Substitutions in a nanobody against a Gordonia dehydratase domain

The target is a FAS1-like dehydratase domain-containing protein from Gordonia, possibly just one domain of it: MDSLVEGLSYAIDDVVVDPEHVAEFSAILGAPDDVVPPSYFNVVLMGVVREFVMSGAVPHHGVVHTAEAATYKRTLRLGEVVSTTLEVTTVRRRAGAVQVVTTTTVSAPDEPEIAVVTTTIAFEEEGAAADE

The starting binder is a nanobody, numbered sequentially along its chain: EVQLVESGGGLVQAGGFLRLSCELRGSTFEGYAMAWFRQAPGKEREFVAGMLDSADYAEFVKGRFTISRDNAKSTVYLQMSSLKPEDTAIYFCARGFFPFLSGALWFYDYWGRGTQVTVSS

Predicted complex (target, then binder):
């Protein structure tokens, strides 16, 4: 069980943009299968987000997703191998509420930050300063 | 070789009930959000229900369907009651990654082949 602190991070390397999986994913979306749809970044990032969720640093219920921002330098390429990271960049606690900002990054060899996704979540924490 | 295998579909009369099952094979199950979608002929695939720890439901099934999961069996269930002819569709199981559920298809990376539910009047 990891402690929720700024700088907490997870990484998954060798994430493959599998042409067969891209074709299946694109078919579900009704998208062309000869290019990787931009939404495939969600698929690539799924593993590192799951590691964060399963770490015990945040609860699995009562979590509100309050903001998301993403910057993409390019789309993914079929057969590409990328690295992913998630870092807790902000933890703010007030009156029993916790706000967390994470920054997730997709990188390729010699190409840092081909995608950067910033996500803000909030939840209530037991035993915080709230008097109830 | 991640696979989602649905079962439990079939033919039922209006007002009846069915329980759908979806087993995730070839992957860890805990920590993934699981959802049910459905698709009637000539219509787009639409969100029915989803669950990580808590459940979320489409308005058209609220109060009639219940989603649950069994992490030990890597299985998610959809208990369907008060079935209507309008519920006739192929039901698909999907795996996603947010602790919050979304009806957008692009948040789900793996899908089952679907199980047919037919509700006769």
């Amino acid at each position: 069980m990891d402690s929720l602190v700024e700088g907490l991070s997870y990484a998954i390397d060798d994430v493959v943009v599998d042409p067969e999986h891209v074709a299946e994913f694109s078919a579900i979306l009704g998208a062309p299968d000869d290019v990787v749809p931009p939404s495939y970044f969600n698929v690539v990032l799924m593993g590192v987000v799951r590691e964060f969720v399963m770490s015990g640093a945040v609860p699995h219920h009562g979590v509100v997703h309050t903001a998301e921002a993403a910057t993409y330098k390019r789309t993914l390429r079929l057969g590409e191998v990328v690295s992913t990271t998630l870092e807790v960049t902000t933890v703010r606690r007030r009156a029993g509420a916790v706000q967390v900002v994470t920054t997730t990054t997709v990188s390729a060899p010699d190409e840092p930050e081909i995608a950067v996704v910033t996500t803000t979540i909030a939840f209530e924490e037991e035993g915080a300063a709230a008097d109830e | 070789e991640v696979q989602l295998v649905e079962s439990g579909g079939g033919l039922v009369q209006a007002g009846g009930f069915l329980r759908l099952s979806c087993e995730l094979r070839g992957s860890t199950f805990e920590g993934y959000a699981m959802a049910w979608f459905r698709q009637a002929p000539g219509k787009e695939r639409e969100f029915v229900a989803g669950m990580l720890d808590s459940a979320d439901y489409a308005e058209f099934v609220k109060g009639r369907f219940t989603i649950s999961r069994d992490n030990a069996k890597s299985t998610v269930y959809l208990q369907m009651s008060s079935l209507k002819p309008e519920d006739t569709a192929i039901y698909f199981c999907a795996r996603g990654f947010f602790p919050f559920l979304s009806g957008a298809l692009w948040f789900y990376d793996y899908w089952g082949r679907g199980t047919q539910v037919t509700v006769s009047s």

Every structure and binding outcome here is a computed prediction, with no measurement behind it.

Design 1. We begin with Y32D in CDR1 and D109Y in CDR3, and the result ranks far lower than the starting nanobody. Before the change, the binder's Y32 rests against target R50, while its D109 lies on target V43 and M46 and makes a backbone hydrogen bond to H21. Afterwards, the nanobody cannot be placed on the target with confidence. An aspartate might seem a natural partner for an arginine, but it gives up the broad face of the tyrosine ring, and a tyrosine at 109 needs much more room than an aspartate. Either could be responsible, and we keep neither.

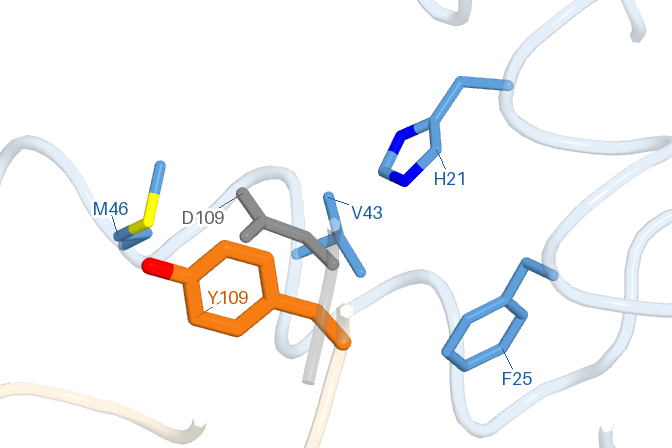
D109Y is shown beside target H21, F25, V43 and M46, with the old side chain in gray, the new one in orange and target residues in blue. Dashes in these pictures mark polar contacts in a single prediction; a bond that most other predictions lack is treated as absent in the text.

Design 2. Next come L105D and D109S, both in CDR3, which together are predicted to bind far worse. In the starting nanobody, L105 nestles against I28 and L29 on a target helix. An aspartate would bring charge to that greasy patch, while serine at binder position 109 removes a charge and shortens the side chain lying on target V43 and M46. No reliable pose emerges, so we cannot see which contacts give way.

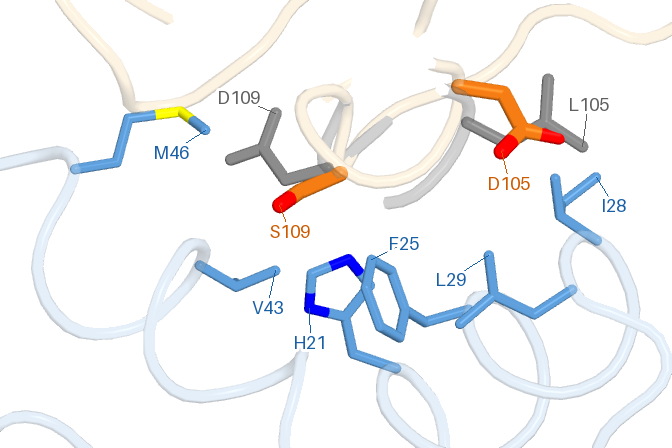
D109S and L105D, laid onto the earlier design's pose, appear with target H21, F25, I28, L29, V43 and M46.

Design 3. Pairing F98G with L105D, again within CDR3, gives a far poorer predicted binder. The binder's F98 has no consistent contact with the target at this stage, but glycine could loosen the loop, and the new complex is too uncertain to read. L105D is shared with the previous design, which suggests that target I28 and L29 dislike a charged neighbor. Since it has company both times, that remains an inference.

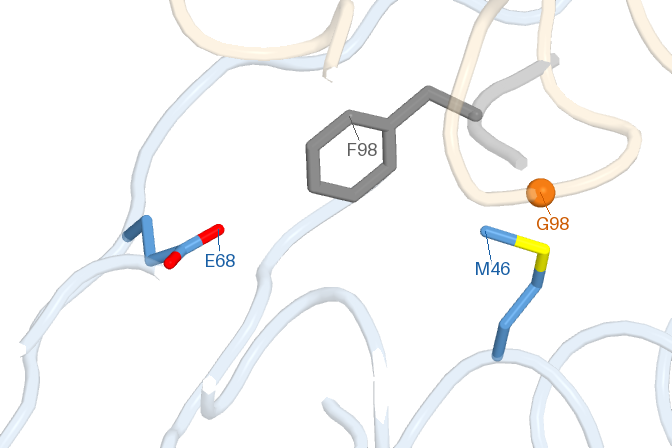
F98G is seen with target M46 and E68.

Design 4. G31A in CDR1 and F97D in CDR3 are, as a pair, predicted to be very harmful. The binder's G31 only grazes target R50 and M54, whereas its F97 sits on the hydrophobic M46 and V49. Burying a carboxylate against those side chains would cost it its water, and even a methyl group at 31 might disturb a backbone shape that depends on glycine. With no dependable pose, both explanations stay open.

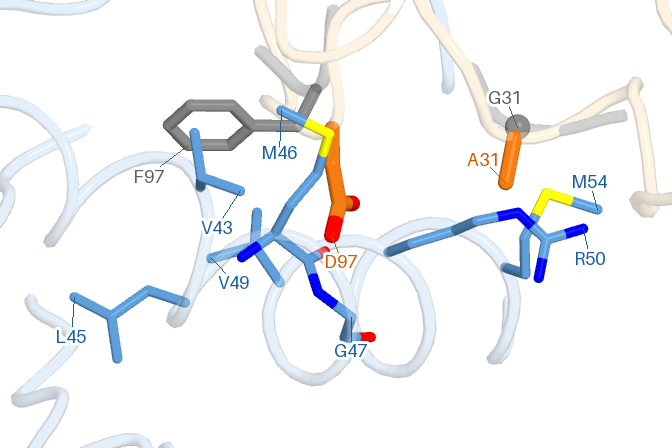
F97D and G31A are laid onto the earlier design's pose, near target V43, L45, M46, G47, V49, R50 and M54.

Design 5. Here the only substitution is D109H, and it ranks far lower than the running best, which is still the starting nanobody. The model loses its confident placement, and this time we can assign the effect to one position. The hydrogen bond from binder D109 to target H21 uses the backbone, which histidine also has, so the side chain evidently matters too. Perhaps a small, negatively charged group suits the space by target V43 and M46, or holds CDR3 in shape. That would also fit the tyrosine and serine results.

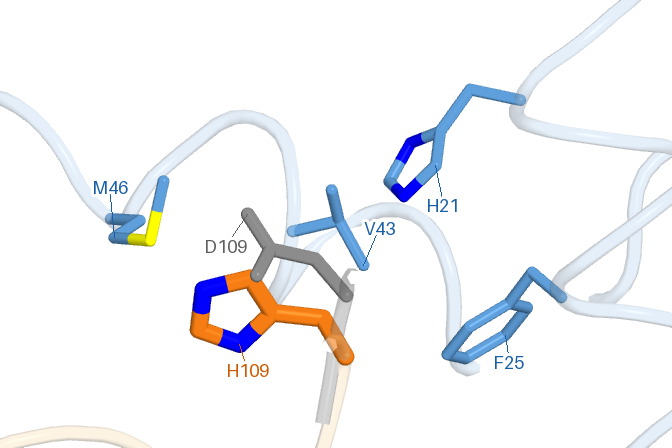
D109H is drawn among target H21, F25, V43 and M46.

Design 6. With G96N and Y110R in CDR3, the nanobody is predicted to bind much worse. Its G96 originally just brushes target M46, and its Y110 leans on target H21. Asparagine adds bulk at the base of the loop, and arginine replaces an aromatic partner for the histidine with a flexible, charged one. The variant has no trustworthy pose to help us separate these effects.

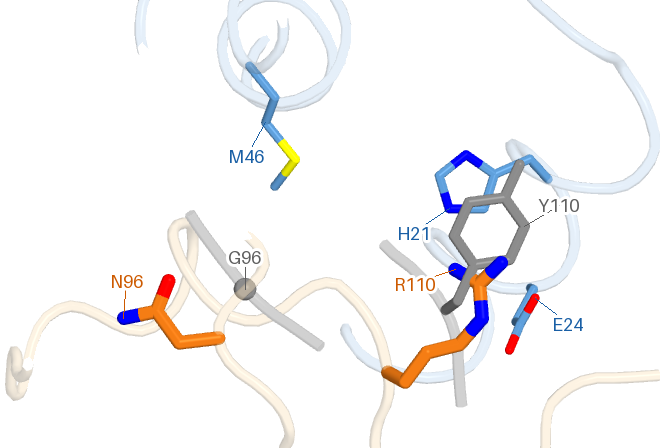
Y110R and G96N are shown with target H21, E24 and M46.

Design 7. Now take L52F in CDR2 with F107T in CDR3: this design ranks higher. The binder's L52 hardly reaches target H60, but F52 settles against both H60 and V53. A larger, flat ring plausibly bridges the gap between that target loop and the neighboring helix. Meanwhile, binder position 107 gives up its packing on target N42 and only skims M46, and the binder's W106 takes up contact with N42. We cannot divide the credit from this comparison, and both substitutions go into the new running best.

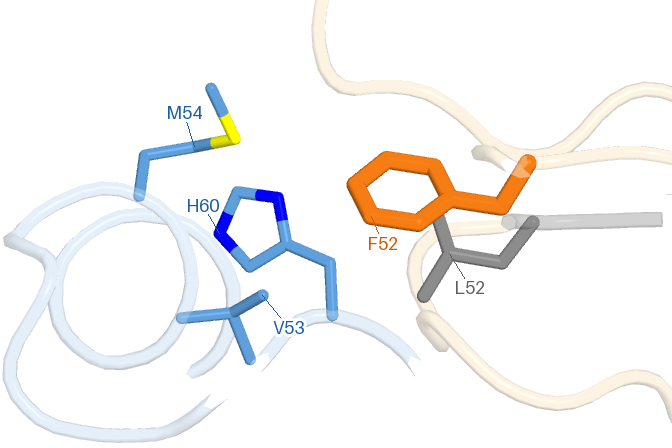
L52F appears alongside target V53, M54 and H60.

Design 8. On that background, the CDR3 substitutions L105I and Y110L make a poorer predicted binder. The binder's L105 now rests on target I28 alone, and isoleucine touches both I28 and L29. Binder E30 also picks up target M54. But where Y110 lay against target H21, leucine makes no lasting contact. Losing that ring-to-ring packing is the likeliest cost, although the branched isoleucine could also strain the loop. Neither substitution is retained.

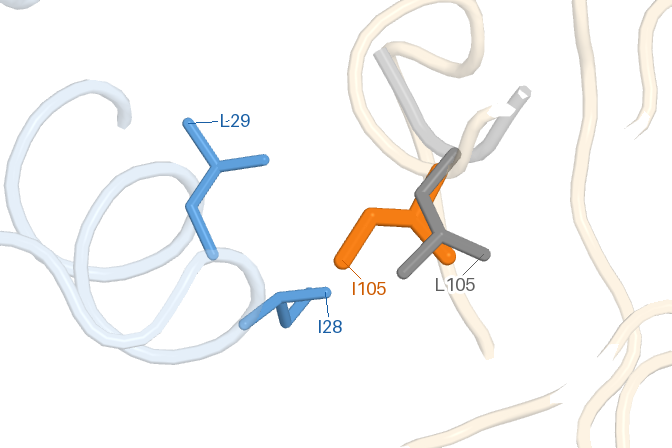
L105I is pictured with target I28 and L29.

Design 9. F52A in CDR2 comes together with D109G in CDR3, and the combination ranks far below the running best. Alanine is too short to stand in for the ring on target V53 and H60. Glycine removes the side chain lying on target V43 and M46, and may loosen the backbone that bonds to H21. Two separate footholds are altered at once, and no convincing pose remains to tell us which matters more.

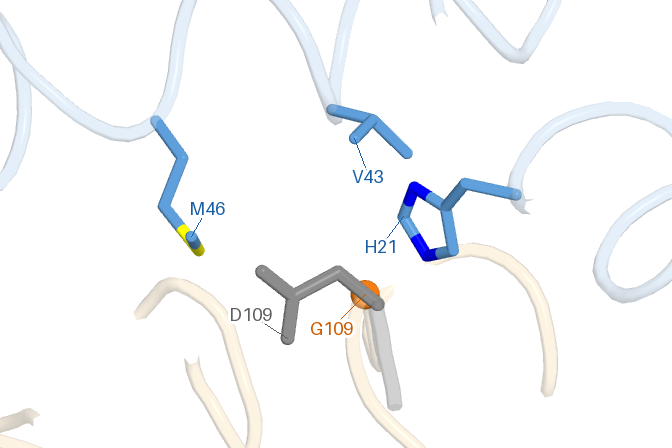
D109G is shown near target H21, V43 and M46.

Design 10. The substitutions are T28V in CDR1 and F100W in CDR3, and the nanobody is predicted to bind better. At binder position 28, threonine by now makes only glancing contact with target R50, while valine packs against it, presumably along the nonpolar stem of the arginine. At binder position 100, phenylalanine touches just target H65. Tryptophan spreads across V49, H65 and T119 and forms hydrogen bonds with H65 and E68. Its larger ring system and its NH group seem well suited to this partly polar patch on the target's strands. Either substitution could contribute, and both carry forward.

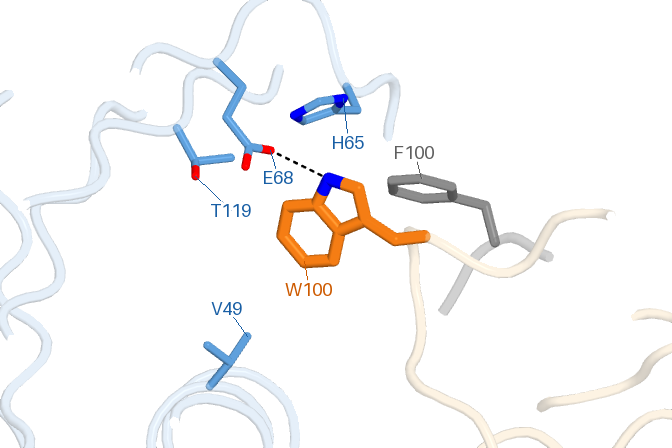
F100W is shown with target V49, H65, E68 and T119, the old binder being laid onto the new pose.

Design 11. Combining S54G in CDR2 with W100F in CDR3 is predicted to be harmful. The binder's S54 had been hydrogen bonded to target H61, and glycine keeps no steady contact there. Phenylalanine at binder position 100 falls back to target H65 alone, without the hydrogen bonds or the packing on V49 and T119. Both losses plausibly count, and the running best remains design 10.

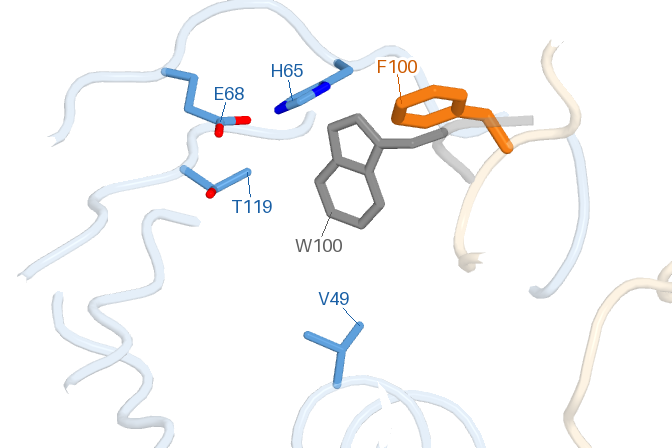
W100F is drawn with target V49, H65, E68 and T119.

Design 12. W100F appears again, this time with G103P in the same loop, and the pair is predicted to be harmless, ranking about level with the running best. Neither glycine nor proline at binder position 103 holds on to the target, yet the loop's contacts are rearranged. The binder's F100 leaves the tryptophan's site for target V53, V63 and I121. Its L101 takes over H65, and its T107 packs on F25 and hydrogen bonds to N42. In exchange, binder L105 lets go of target I28, and W106 of L29 and S39. Proline may favor another loop shape whose gains offset its losses, so tryptophan is not the only workable choice at 100. With no net gain, we stay with design 10.

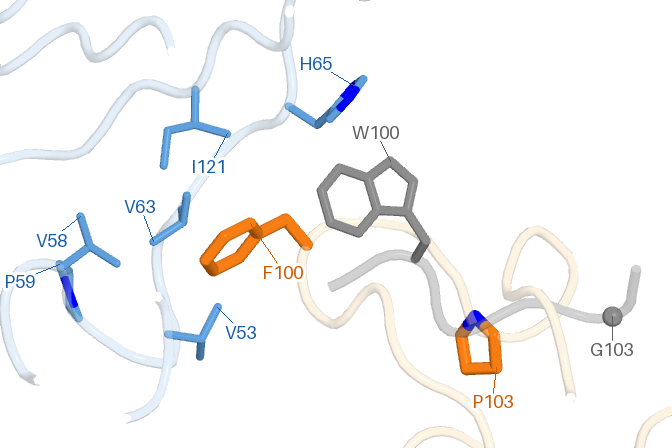
W100F and G103P are shown with target V53, V58, P59, V63, H65 and I121, the old binder being laid onto the new pose.

Design 13. F97S, alone in CDR3, yields a better predicted binder. Phenylalanine here lies on target M46 and V49, while serine keeps only M46, so the contacts do not explain the gain. One possibility is that a small side chain lets the loop settle more comfortably. The aspartate in design 4 is also smaller than phenylalanine, but it is charged and arrives with another substitution. S97 joins the running best.

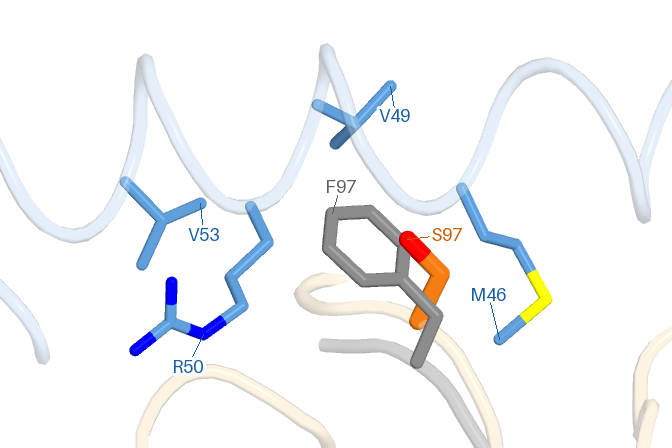
F97S is seen among target M46, V49, R50 and V53.

Design 14. Introducing G31R in CDR1 and Y108E in CDR3 drops the design far down the ranking. Both original residues make only slight contact, binder G31 with target R50, V53 and M54, and binder Y108 with target F25. Light contact need not mean spare room, however. Arginine would bring bulk and a like charge close to target R50, and glutamate would put a charge by the F25 ring. The pose becomes too uncertain to check either idea.

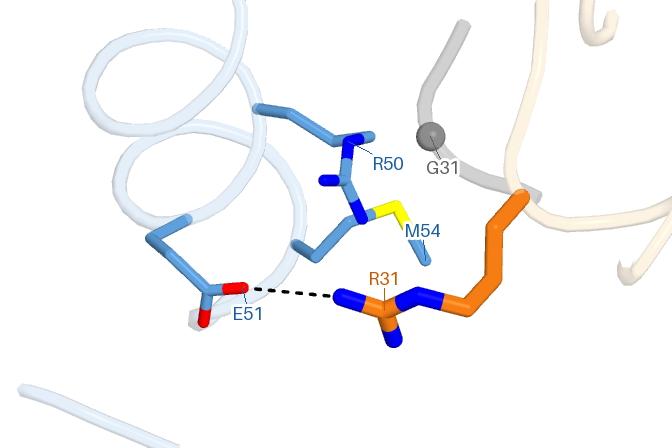
G31R is pictured beside target R50, E51 and M54.

Design 15. The single substitution F52L in CDR2 is predicted to bind far worse. It removes the ring that spans target V53 and H60, and the complex can no longer be modelled confidently. This isolates the value of phenylalanine in the running best and supports our reading of design 7. The starting nanobody does have a pose with leucine here, so the reliance on F52 probably depends on the other substitutions made along the way.

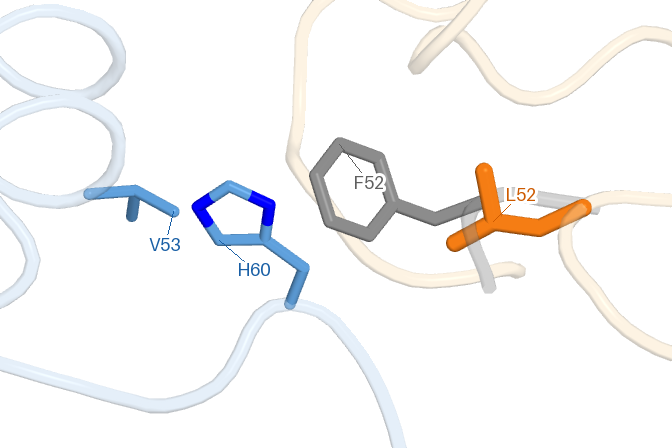
F52L is shown with target V53 and H60.

The overall best is design 13, which carries T28V, L52F, F97S, F100W and F107T. It ranks far higher than the starting nanobody, and its predicted interface is confident.

Its sequence is: EVQLVESGGGLVQAGGFLRLSCELRGSVFEGYAMAWFRQAPGKEREFVAGMFDSADYAEFVKGRFTISRDNAKSTVYLQMSSLKPEDTAIYFCARGSFPWLSGALWTYDYWGRGTQVTVSS

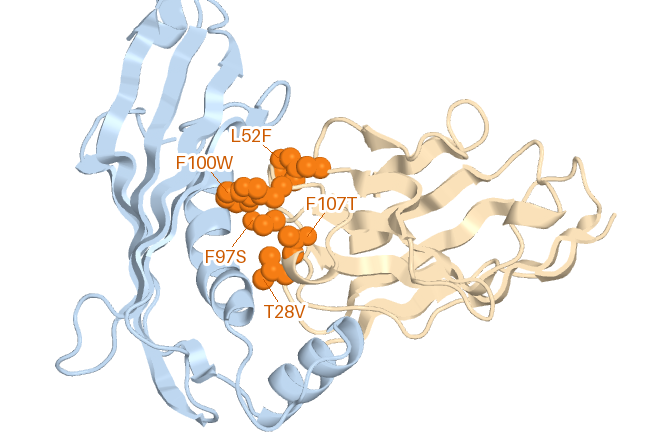
The whole final complex shows the target in pale blue and the binder in pale orange, with orange spheres for the side chains that differ from the start.

So what does this target want? The predictions favor aromatic side chains around its H60 loop and nearby strands. Binder F52 covers target V53 and H60, joined in the final model by F98, which also reaches V63. Binder W100 supplies both packing and hydrogen bonding around target H65 and E68, though phenylalanine can serve when paired with P103. Along the target's helices, the predictions favor keeping binder V28, E30 and Y32 against R50, and hydrophobic L105, W106 and framework W111 over the I28 and L29 patch. Near target M46 they prefer a small, neutral serine to phenylalanine at binder position 97, and by target H21 they favor aspartate at 109 with tyrosine at 110.

The clearest things to avoid, each tested alone, are histidine at binder position 109 and leucine at 52 in the final background. More tentatively, since the evidence comes from paired substitutions, the predictions argue against charge at binder positions 97, 105 and 108, against enlarging the glycines at 31 and 96, and against giving up the tyrosine rings at 32 and 110.